# Designing a nanobody against a STAS domain protein

The target is a STAS domain protein from Planctomycetota, shown as a sequence that may cover only one domain: MVTTTTQGAVAVLAVDAPLNAESSDALRSAVEALPRIGRPQLVIDLSGVPLIDSAGCEALLDVRDSVCDIGGACCLAGVAPLCRDILWAAGLDEGFDVFQGTKEAVASYAR

The starting nanobody (VHH), numbered sequentially along its chain, is: QVQLQESGGGLVQPGGSLRLSCAASGTISSNAMMGWYRQAPGKERELVASIGNLDRTRYAESVEGRFTISRDNVKNTLYLQMNSLKPEDTAMYYCRDFLRNSWGQGTQVTVSS

Modelled complex:
Amino acid sequence: MVTTTTQGAVAVLAVDAPLNAESSDALRSAVEALPRIGRPQLVIDLSGVPLIDSAGCEALLDVRDSVCDIGGACCLAGVAPLCRDILWAAGLDEGFDVFQGTKEAVASYAR
Amino acid sequence: QVQLQESGGGLVQPGGSLRLSCAASGTISSNAMMGWYRQAPGKERELVASIGNLDRTRYAESVEGRFTISRDNVKNTLYLQMNSLKPEDTAMYYCRDFLRNSWGQGTQVTVSS
């Protein structure tokens, strides 16, 4: 399950399932459906994600790269301990800013 | 369900070496994400070494250059080679299969001067 909400100019994509091949496809589709107005500012909310597999890791990189390629930014929120260890092991932790929750992540885009 | 069993711990002097083994009851995929954790008395369990997709390895700063994680896909066994051991490495060591969220029972490593 991937739910899209907006907080100001920031798009928040919440995943409420294991991040695997199926939910990764849903995540990519949700990103592609975002309006192309200005630089995208994206939060991927992982607070409902108990597990990330290799397909999930690839999807996170694909989303980040696609957003950054058009001048936007992408960060992660709400990463549970197992998922934090998976991201660390996969080498993805240094490629994202990670916040405790969506409130902090959205605030990071305010200057 | 995969069962994990650690072995190879023991008492060693500072500067010594140990090799830990983690035997899996089933097949470990070459793409499995696995790691070694340690827990000293009164401390949280910490991830010290991991091996993942394409045999990519990563180490905590406290053990980098001294510990080496590896696996043998024929024997379905994960290893941790620990060199230049220090008293602060004293802990119960656990292996974990991340995607199955499985733990072993642990093997004690004690580094005593």
């Amino acid at each position: 399950m991937v739910t899209t909400t907006t907080q100001g100019a920031v798009a928040v994509l919440a995943v409420d399932a294991p991040l695997n091949a199926e939910s990764s496809d849903a995540l990519r589709s949700a990103v592609e459906a975002l309006p192309r107005i200005g630089r995208p500012q994206l939060v991927i909310d992982l607070s409902g994600v108990p597990l990330i597999d290799s397909a999930g890791c690839e999807a996170l990189l694909d989303v980040r790269d696609s957003v950054c390629d058009i001048g936007g930014a992408c960060c992660l929120a709400g990463v549970a301990p197992l998922c934090r260890d998976i991201l660390w092991a996969a080498g993805l932790d240094e490629g994202f800013d990670v916040f405790q929750g969506t409130k902090e992540a959205v605030a990071s885009y305010a200057r | 369900q995969v069962q994990l069993q650690e072995s190879g711990g023991g008492l060693v002097q500072p500067g010594g070496s140990l090799r830990l083994s983690c035997a899996a009851s089933g097949t470990i995929s070459s793409n499995a994400m696995m790691g070694w954790y340690r827990q000293a008395p009164g401390k949280e369990r910490e991830l010290v070494a991991s091996i993942g997709n394409l045999d990519r390895t990563r180490y905590a700063e406290s053990v980098e250059g001294r510990f080496t994680i590896s696996r043998d896909n024929v024997k379905n066994t994960l290893y941790l080679q620990m060199n230049s051991l220090k008293p602060e490495d004293t802990a119960m060591y656990y292996c974990r299969d991340f995607l199955r969220n499985s733990w072993g029972q642990g093997t004690q490593v004690t580094v005593s001067s």

Every structure and binding outcome described here is a computed prediction, with no experimental measurement behind it.

## CDR2 and the target's helical surface

The first variant, S50E+R56F, is predicted to bind far more weakly than the starting design. Both substitutions lie in CDR2, where the binder's Ser50 rests against target Ala89 and its Arg56 only grazes target Ala90. The variant has no reliable bound arrangement, so its contacts cannot be read. A charged glutamate may be a poor neighbour for an alanine methyl group, but the phenylalanine could also be responsible.

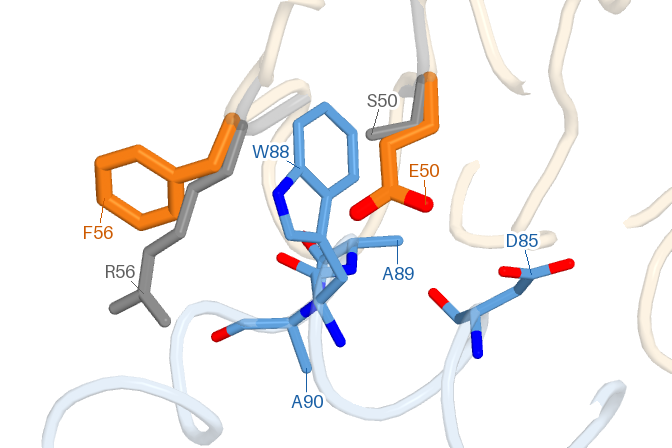
S50E+R56F is laid onto the earlier design's pose beside target Asp85, Trp88, Ala89 and Ala90, with old side chains gray, new ones orange and target residues blue. Throughout, dashed lines are the polar contacts of just the one model drawn; the text follows the consensus of the predictions, so the two can differ.

With S50M+R56D, the modelled interaction gets much weaker, and again the nanobody cannot be placed with confidence. Methionine is uncharged, but much longer than the serine that fits against target Ala89, while aspartate reverses the charge near target Ala90. Crowding at binder position 50 could explain both results, although each variant also removes Arg56. The starting design remains the current lead.

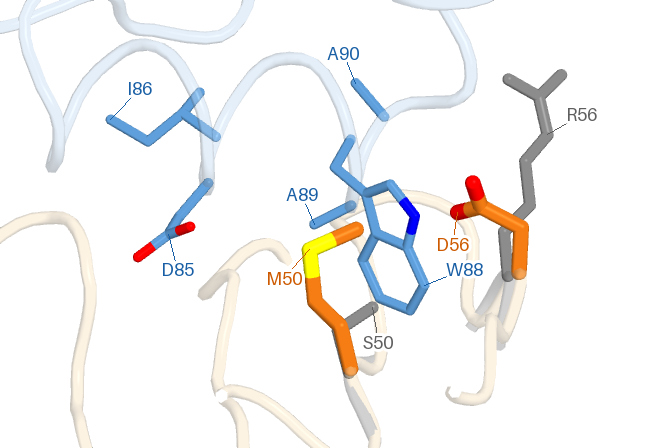
S50M+R56D is overlaid on the earlier design's pose, with target Asp85, Ile86, Trp88, Ala89 and Ala90.

## CDR3 around target Ile86

F98Q makes predicted affinity decrease sharply. In the current lead, the binder's Phe98 lies across target Leu82, Ile86 and Ala89, a nonpolar patch on a helix. With glutamine there, no dependable complex emerges. An amide gains little from such a surface and is costly to bury without hydrogen-bond partners, which probably explains the loss.

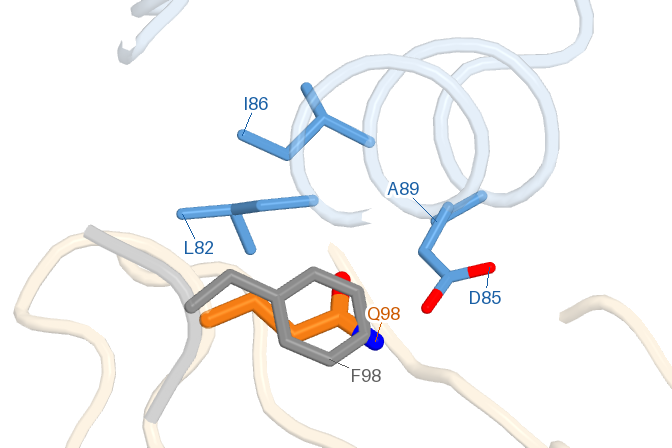
F98Q is placed on the earlier design's pose next to target Leu82, Asp85, Ile86 and Ala89.

Next door, L99M comes out ahead in the prediction. The binder's Leu99 contacts only target Asp53, whereas Met99 keeps that contact and also reaches target Leu51 and Ile86. Methionine is unbranched and flexible, so it plausibly extends to nonpolar surface that leucine misses. The neighbouring Phe98 loses touch with target Ala89, but the balance is favorable, and this variant becomes the current lead.

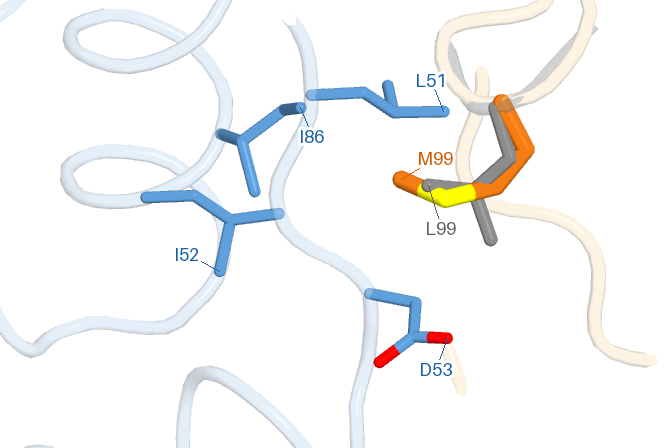
L99M is shown with target Leu51, Ile52, Asp53 and Ile86.

## The CDRs along the Asp85 to Ala90 helix

For M33I+R58D, computed binding goes down steeply. In the starting complex, Met33 in CDR1 covers target Ile86, Ala89 and Ala90. Arg58 in CDR2 lies against target Trp88, hydrogen-bonds to its backbone and forms salt bridges with target Asp93 and Glu94. The variant yields no trustworthy pose. An aspartate may be repelled by those acidic residues, and a shorter, branched isoleucine may fit less well than methionine, but the two effects cannot be separated.

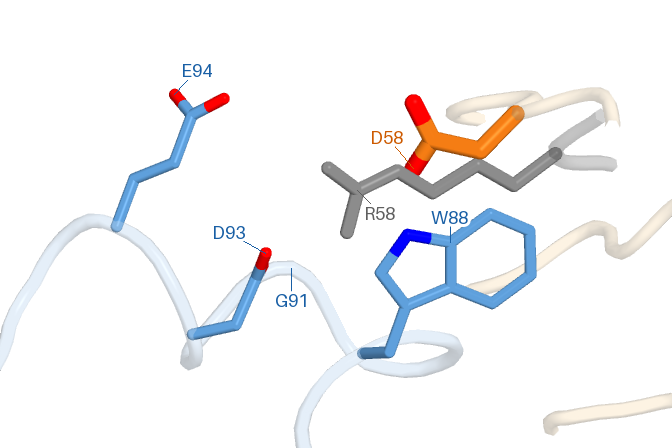
R58D is shown with target Trp88, Gly91, Asp93 and Glu94.

The F98L variant is predicted to bind more weakly than the current lead. The binder's Phe98 leans on target Ile86 in this lead, and Leu98 touches both that residue and target Asp85, so the contacts alone do not explain the decline. Unlike glutamine, leucine preserves a defined complex. This suggests that nonpolar character supplies part of what the position needs, with the broad aromatic ring supplying more. Phe98 stays.

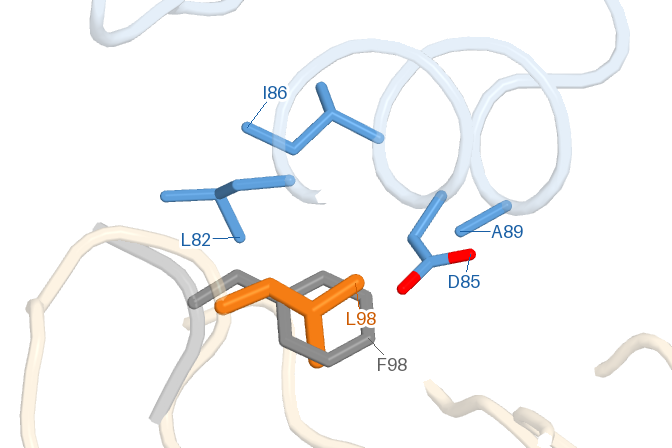
F98L appears alongside target Leu82, Asp85, Ile86 and Ala89.

G52I+R58K changes two CDR2 residues, and predicted affinity increases. The binder's Gly52 makes no lasting contact, but Ile52 settles over target Ala89 and Ala90, while the binder's Met33 gives up its contact with Ala89. Lys58 lies against target Trp88 and hydrogen-bonds to its backbone, just as arginine does. It also keeps the salt bridge to target Asp93, though not the one to Glu94.

Covering the alanines with a nonpolar side chain is an appealing explanation, but neither substitution is tested alone, so the gain belongs to the pair. Both join Met99 in the current lead.

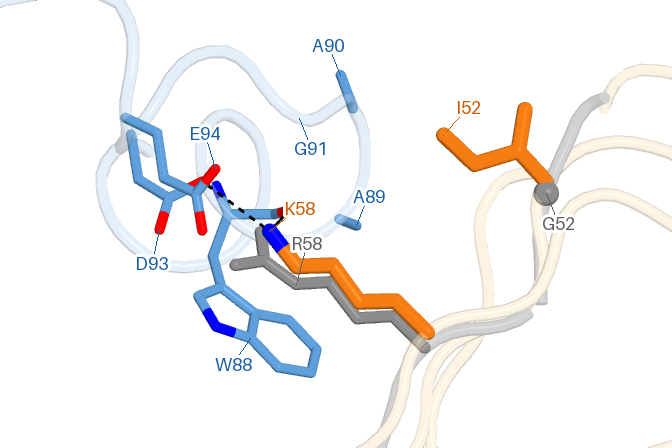
G52I+R58K is shown with target Trp88, Ala89, Ala90, Gly91, Asp93 and Glu94.

Y59F leaves computed binding essentially unchanged. This CDR2 residue only brushes target Trp88, whether it is tyrosine or phenylalanine, so the hydroxyl group appears to contribute little. Elsewhere, the binder's Arg96 loses contact with target Leu82 without evident cost. The current lead keeps Tyr59.

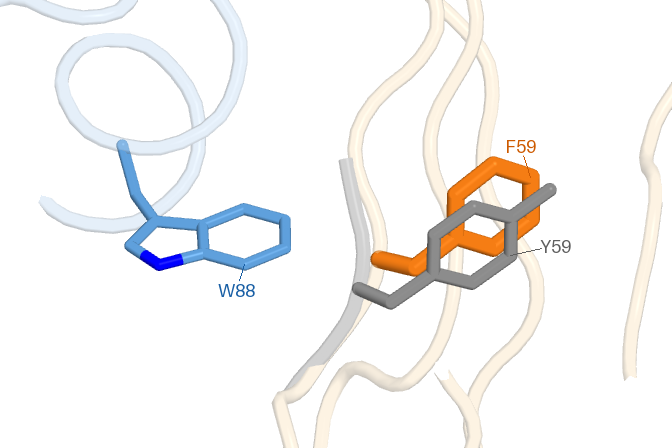
Y59F is drawn beside target Trp88.

With F98G, the design comes out far behind in the prediction. In the current lead, the binder's Phe98 spans target Leu82, Asp85 and Ile86. Glycine removes the whole side chain, and no credible binding pose remains. It presumably leaves a gap over the helix and may also loosen CDR3. The substitutions at this position tell a consistent story: the aromatic ring does best, a smaller nonpolar group is a partial replacement, and a polar group or none at all does much worse.

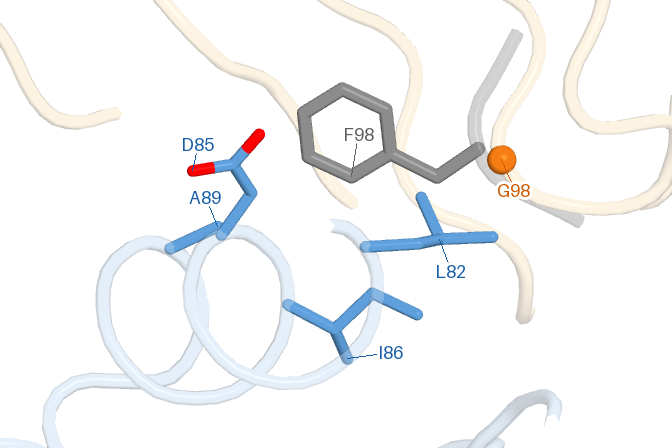
F98G is shown with target Leu82, Asp85, Ile86 and Ala89.

## Loop residues at the rim

A32P, in CDR1, is predicted to bind more tightly. Neither alanine nor proline makes steady contact with the target, but the adjacent binder residue, Asn31, gains a hydrogen bond to target Ser54. Proline restricts the backbone, so it may hold the loop in a shape that presents Asn31 to its partner. A substitution can thus matter through its neighbours without touching the target itself. Pro32 is carried into the current lead.

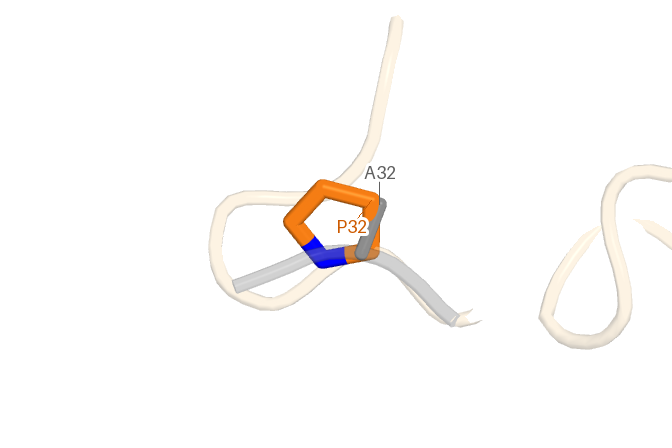
A32P is shown with no target residue close enough to be drawn.

After N101D, predicted affinity stays about level. Asparagine and aspartate have nearly the same shape, and at this CDR3 position both rest against target Leu82. The contact seems to tolerate the added charge without benefiting from it, and Asn101 is retained.

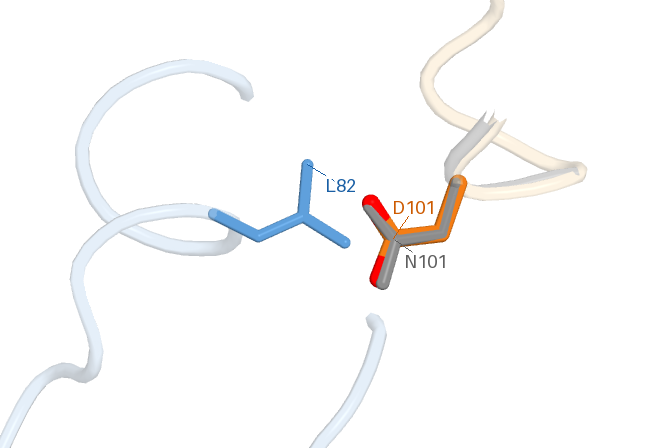
N101D is pictured with target Leu82.

When D55G is introduced into CDR2, the modelled interaction gets weaker. Neither Asp55 nor Gly55 has a persistent contact with the target, yet the surroundings change. The binder's Asn53 gains a hydrogen bond to target Ser54, and its Arg56 gains one to the backbone of target Ala89. In CDR1, however, Asn31 loses its hydrogen bond to target Ser54, and Met33 comes away from target Ser54 and Ile86.

A flexible glycine may let the loops rearrange, with the new hydrogen bonds failing to repay the lost CDR1 contacts. The current lead keeps Asp55.

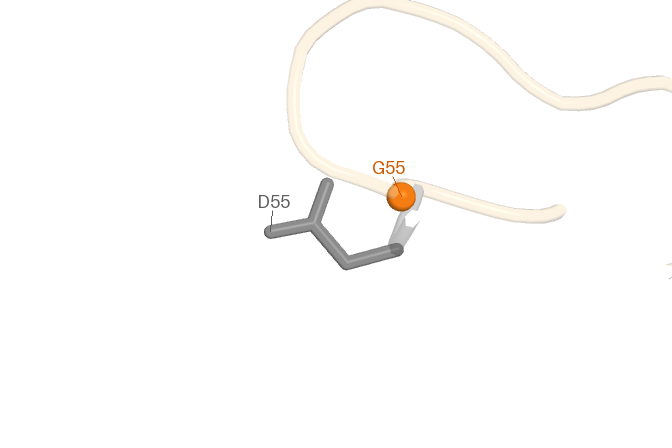
D55G is shown without target residues, since none lies near enough to be drawn.

## Around target Trp88 and Asp85

S50K sends computed binding down by a large margin. In the current lead, the binder's Ser50 nestles against target Trp88 and Ala89. The variant adopts a different pose, in which Lys50 lies against target Glu94 and hydrogen-bonds to its backbone. The likely reason is that a long side chain cannot fit where serine sits. This single substitution supports the crowding explanation for the earlier glutamate and methionine variants, though it does not clear their accompanying changes at binder position 56.

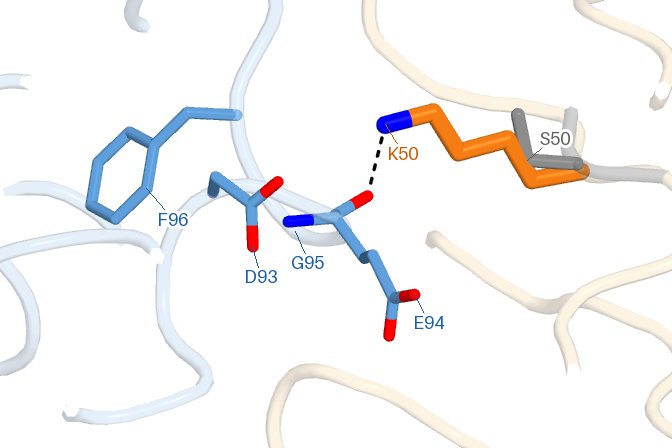
S50K is shown with the old binder laid onto the new pose, near target Asp93, Glu94, Gly95 and Phe96.

K58N comes out about even with the current lead in the prediction. The binder's Asn58 still touches target Trp88 and hydrogen-bonds to its backbone, but the salt bridge to target Asp93 is gone. That bridge therefore appears dispensable. Arginine, lysine and asparagine can all donate the hydrogen bond to a backbone carbonyl, whereas the aspartate tried alongside M33I cannot. With no gain from the change, Lys58 stays.

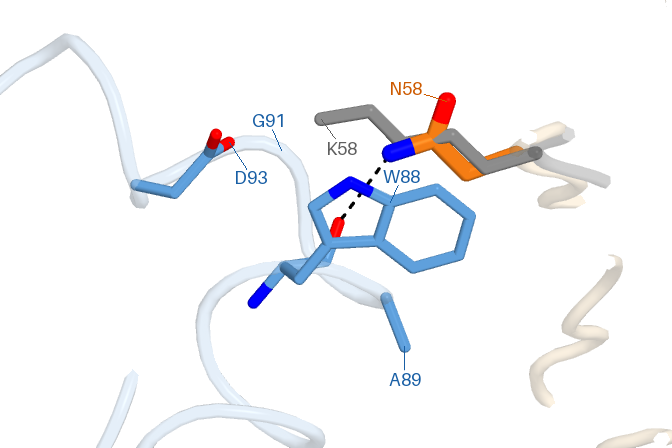
K58N is shown among target Trp88, Ala89, Gly91 and Asp93.

For Y59L, the modelled interaction is neither clearly stronger nor clearly weaker. Leucine makes the same glancing contact with target Trp88 as the binder's tyrosine does. Taken with Y59F, this suggests that neither the hydroxyl nor the aromatic ring matters much here, and the current lead is unchanged.

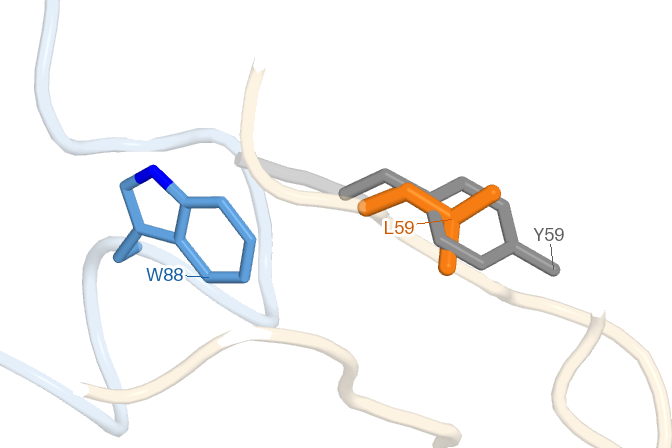
Y59L appears next to target Trp88.

R96S, in CDR3, makes predicted affinity decrease. The binder's Arg96 forms a salt bridge with target Asp85 and lies against target Leu82, while the short Ser96 holds on to neither. The effect spreads: binder Ser50 loses contact with target Trp88, and binder Phe98 with target Asp85. Arginine seems to provide both the reach and the charge needed to anchor this part of the helix, so it is kept.

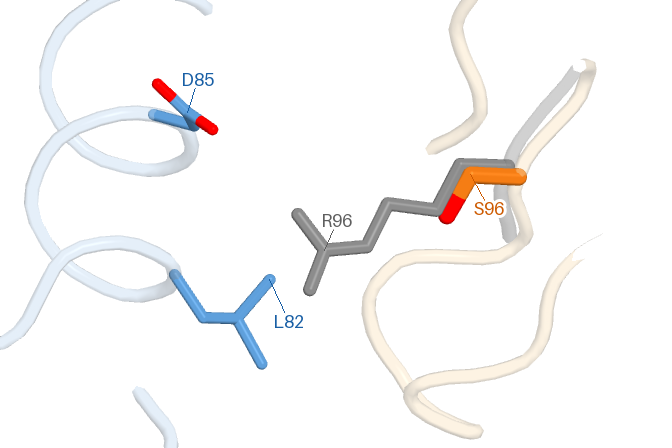
R96S is shown with target Leu82 and Asp85.

## What the target wants from a binder

The best design carries A32P+G52I+R58K+L99M. It is predicted to bind far more tightly than the starting nanobody, and its interface is modelled with confidence.

Its sequence is: QVQLQESGGGLVQPGGSLRLSCAASGTISSNPMMGWYRQAPGKERELVASIINLDRTKYAESVEGRFTISRDNVKNTLYLQMNSLKPEDTAMYYCRDFMRNSWGQGTQVTVSS

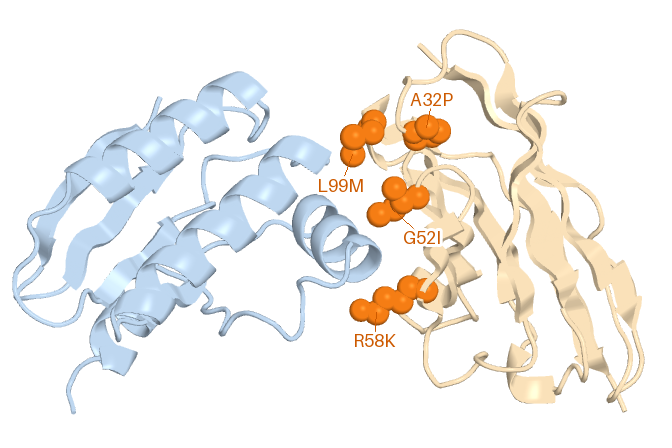
The whole final complex is shown with the target in pale blue, the binder in pale orange and the side chains that differ from the start as orange spheres.

The predictions favor a binder that covers the target's helical surface from Leu82 to Ala90 with well-fitted nonpolar side chains. That means an aromatic Phe98 over target Leu82, Asp85 and Ile86, and a flexible Met99 reaching target Leu51, Asp53 and Ile86. Binder Ile52 covers target Ala89 and Ala90, although its benefit is seen only together with Lys58. Binder Met33 and the framework's Leu47 add further contact, but their individual worth is untested.

Among polar contacts, the predictions favor a long, positive side chain at binder position 96 to pair with target Asp85, which also receives a hydrogen bond from the framework's Tyr37. Binder position 58 appears to need a hydrogen-bond donor for the backbone of target Trp88 more than a positive charge. Binder Pro32 and Asp55 seem to help indirectly, by keeping CDR1 positioned against target Ser54.

The changes to avoid, according to the predictions, are a long side chain in place of binder Ser50, a smaller or polar one in place of Phe98, serine at 96 and glycine at 55. Acidic residues at binder positions 56 and 58 are suspect, though tested only in combination. Binder positions 59 and 101 tolerate the substitutions tried, with no gain in predicted binding.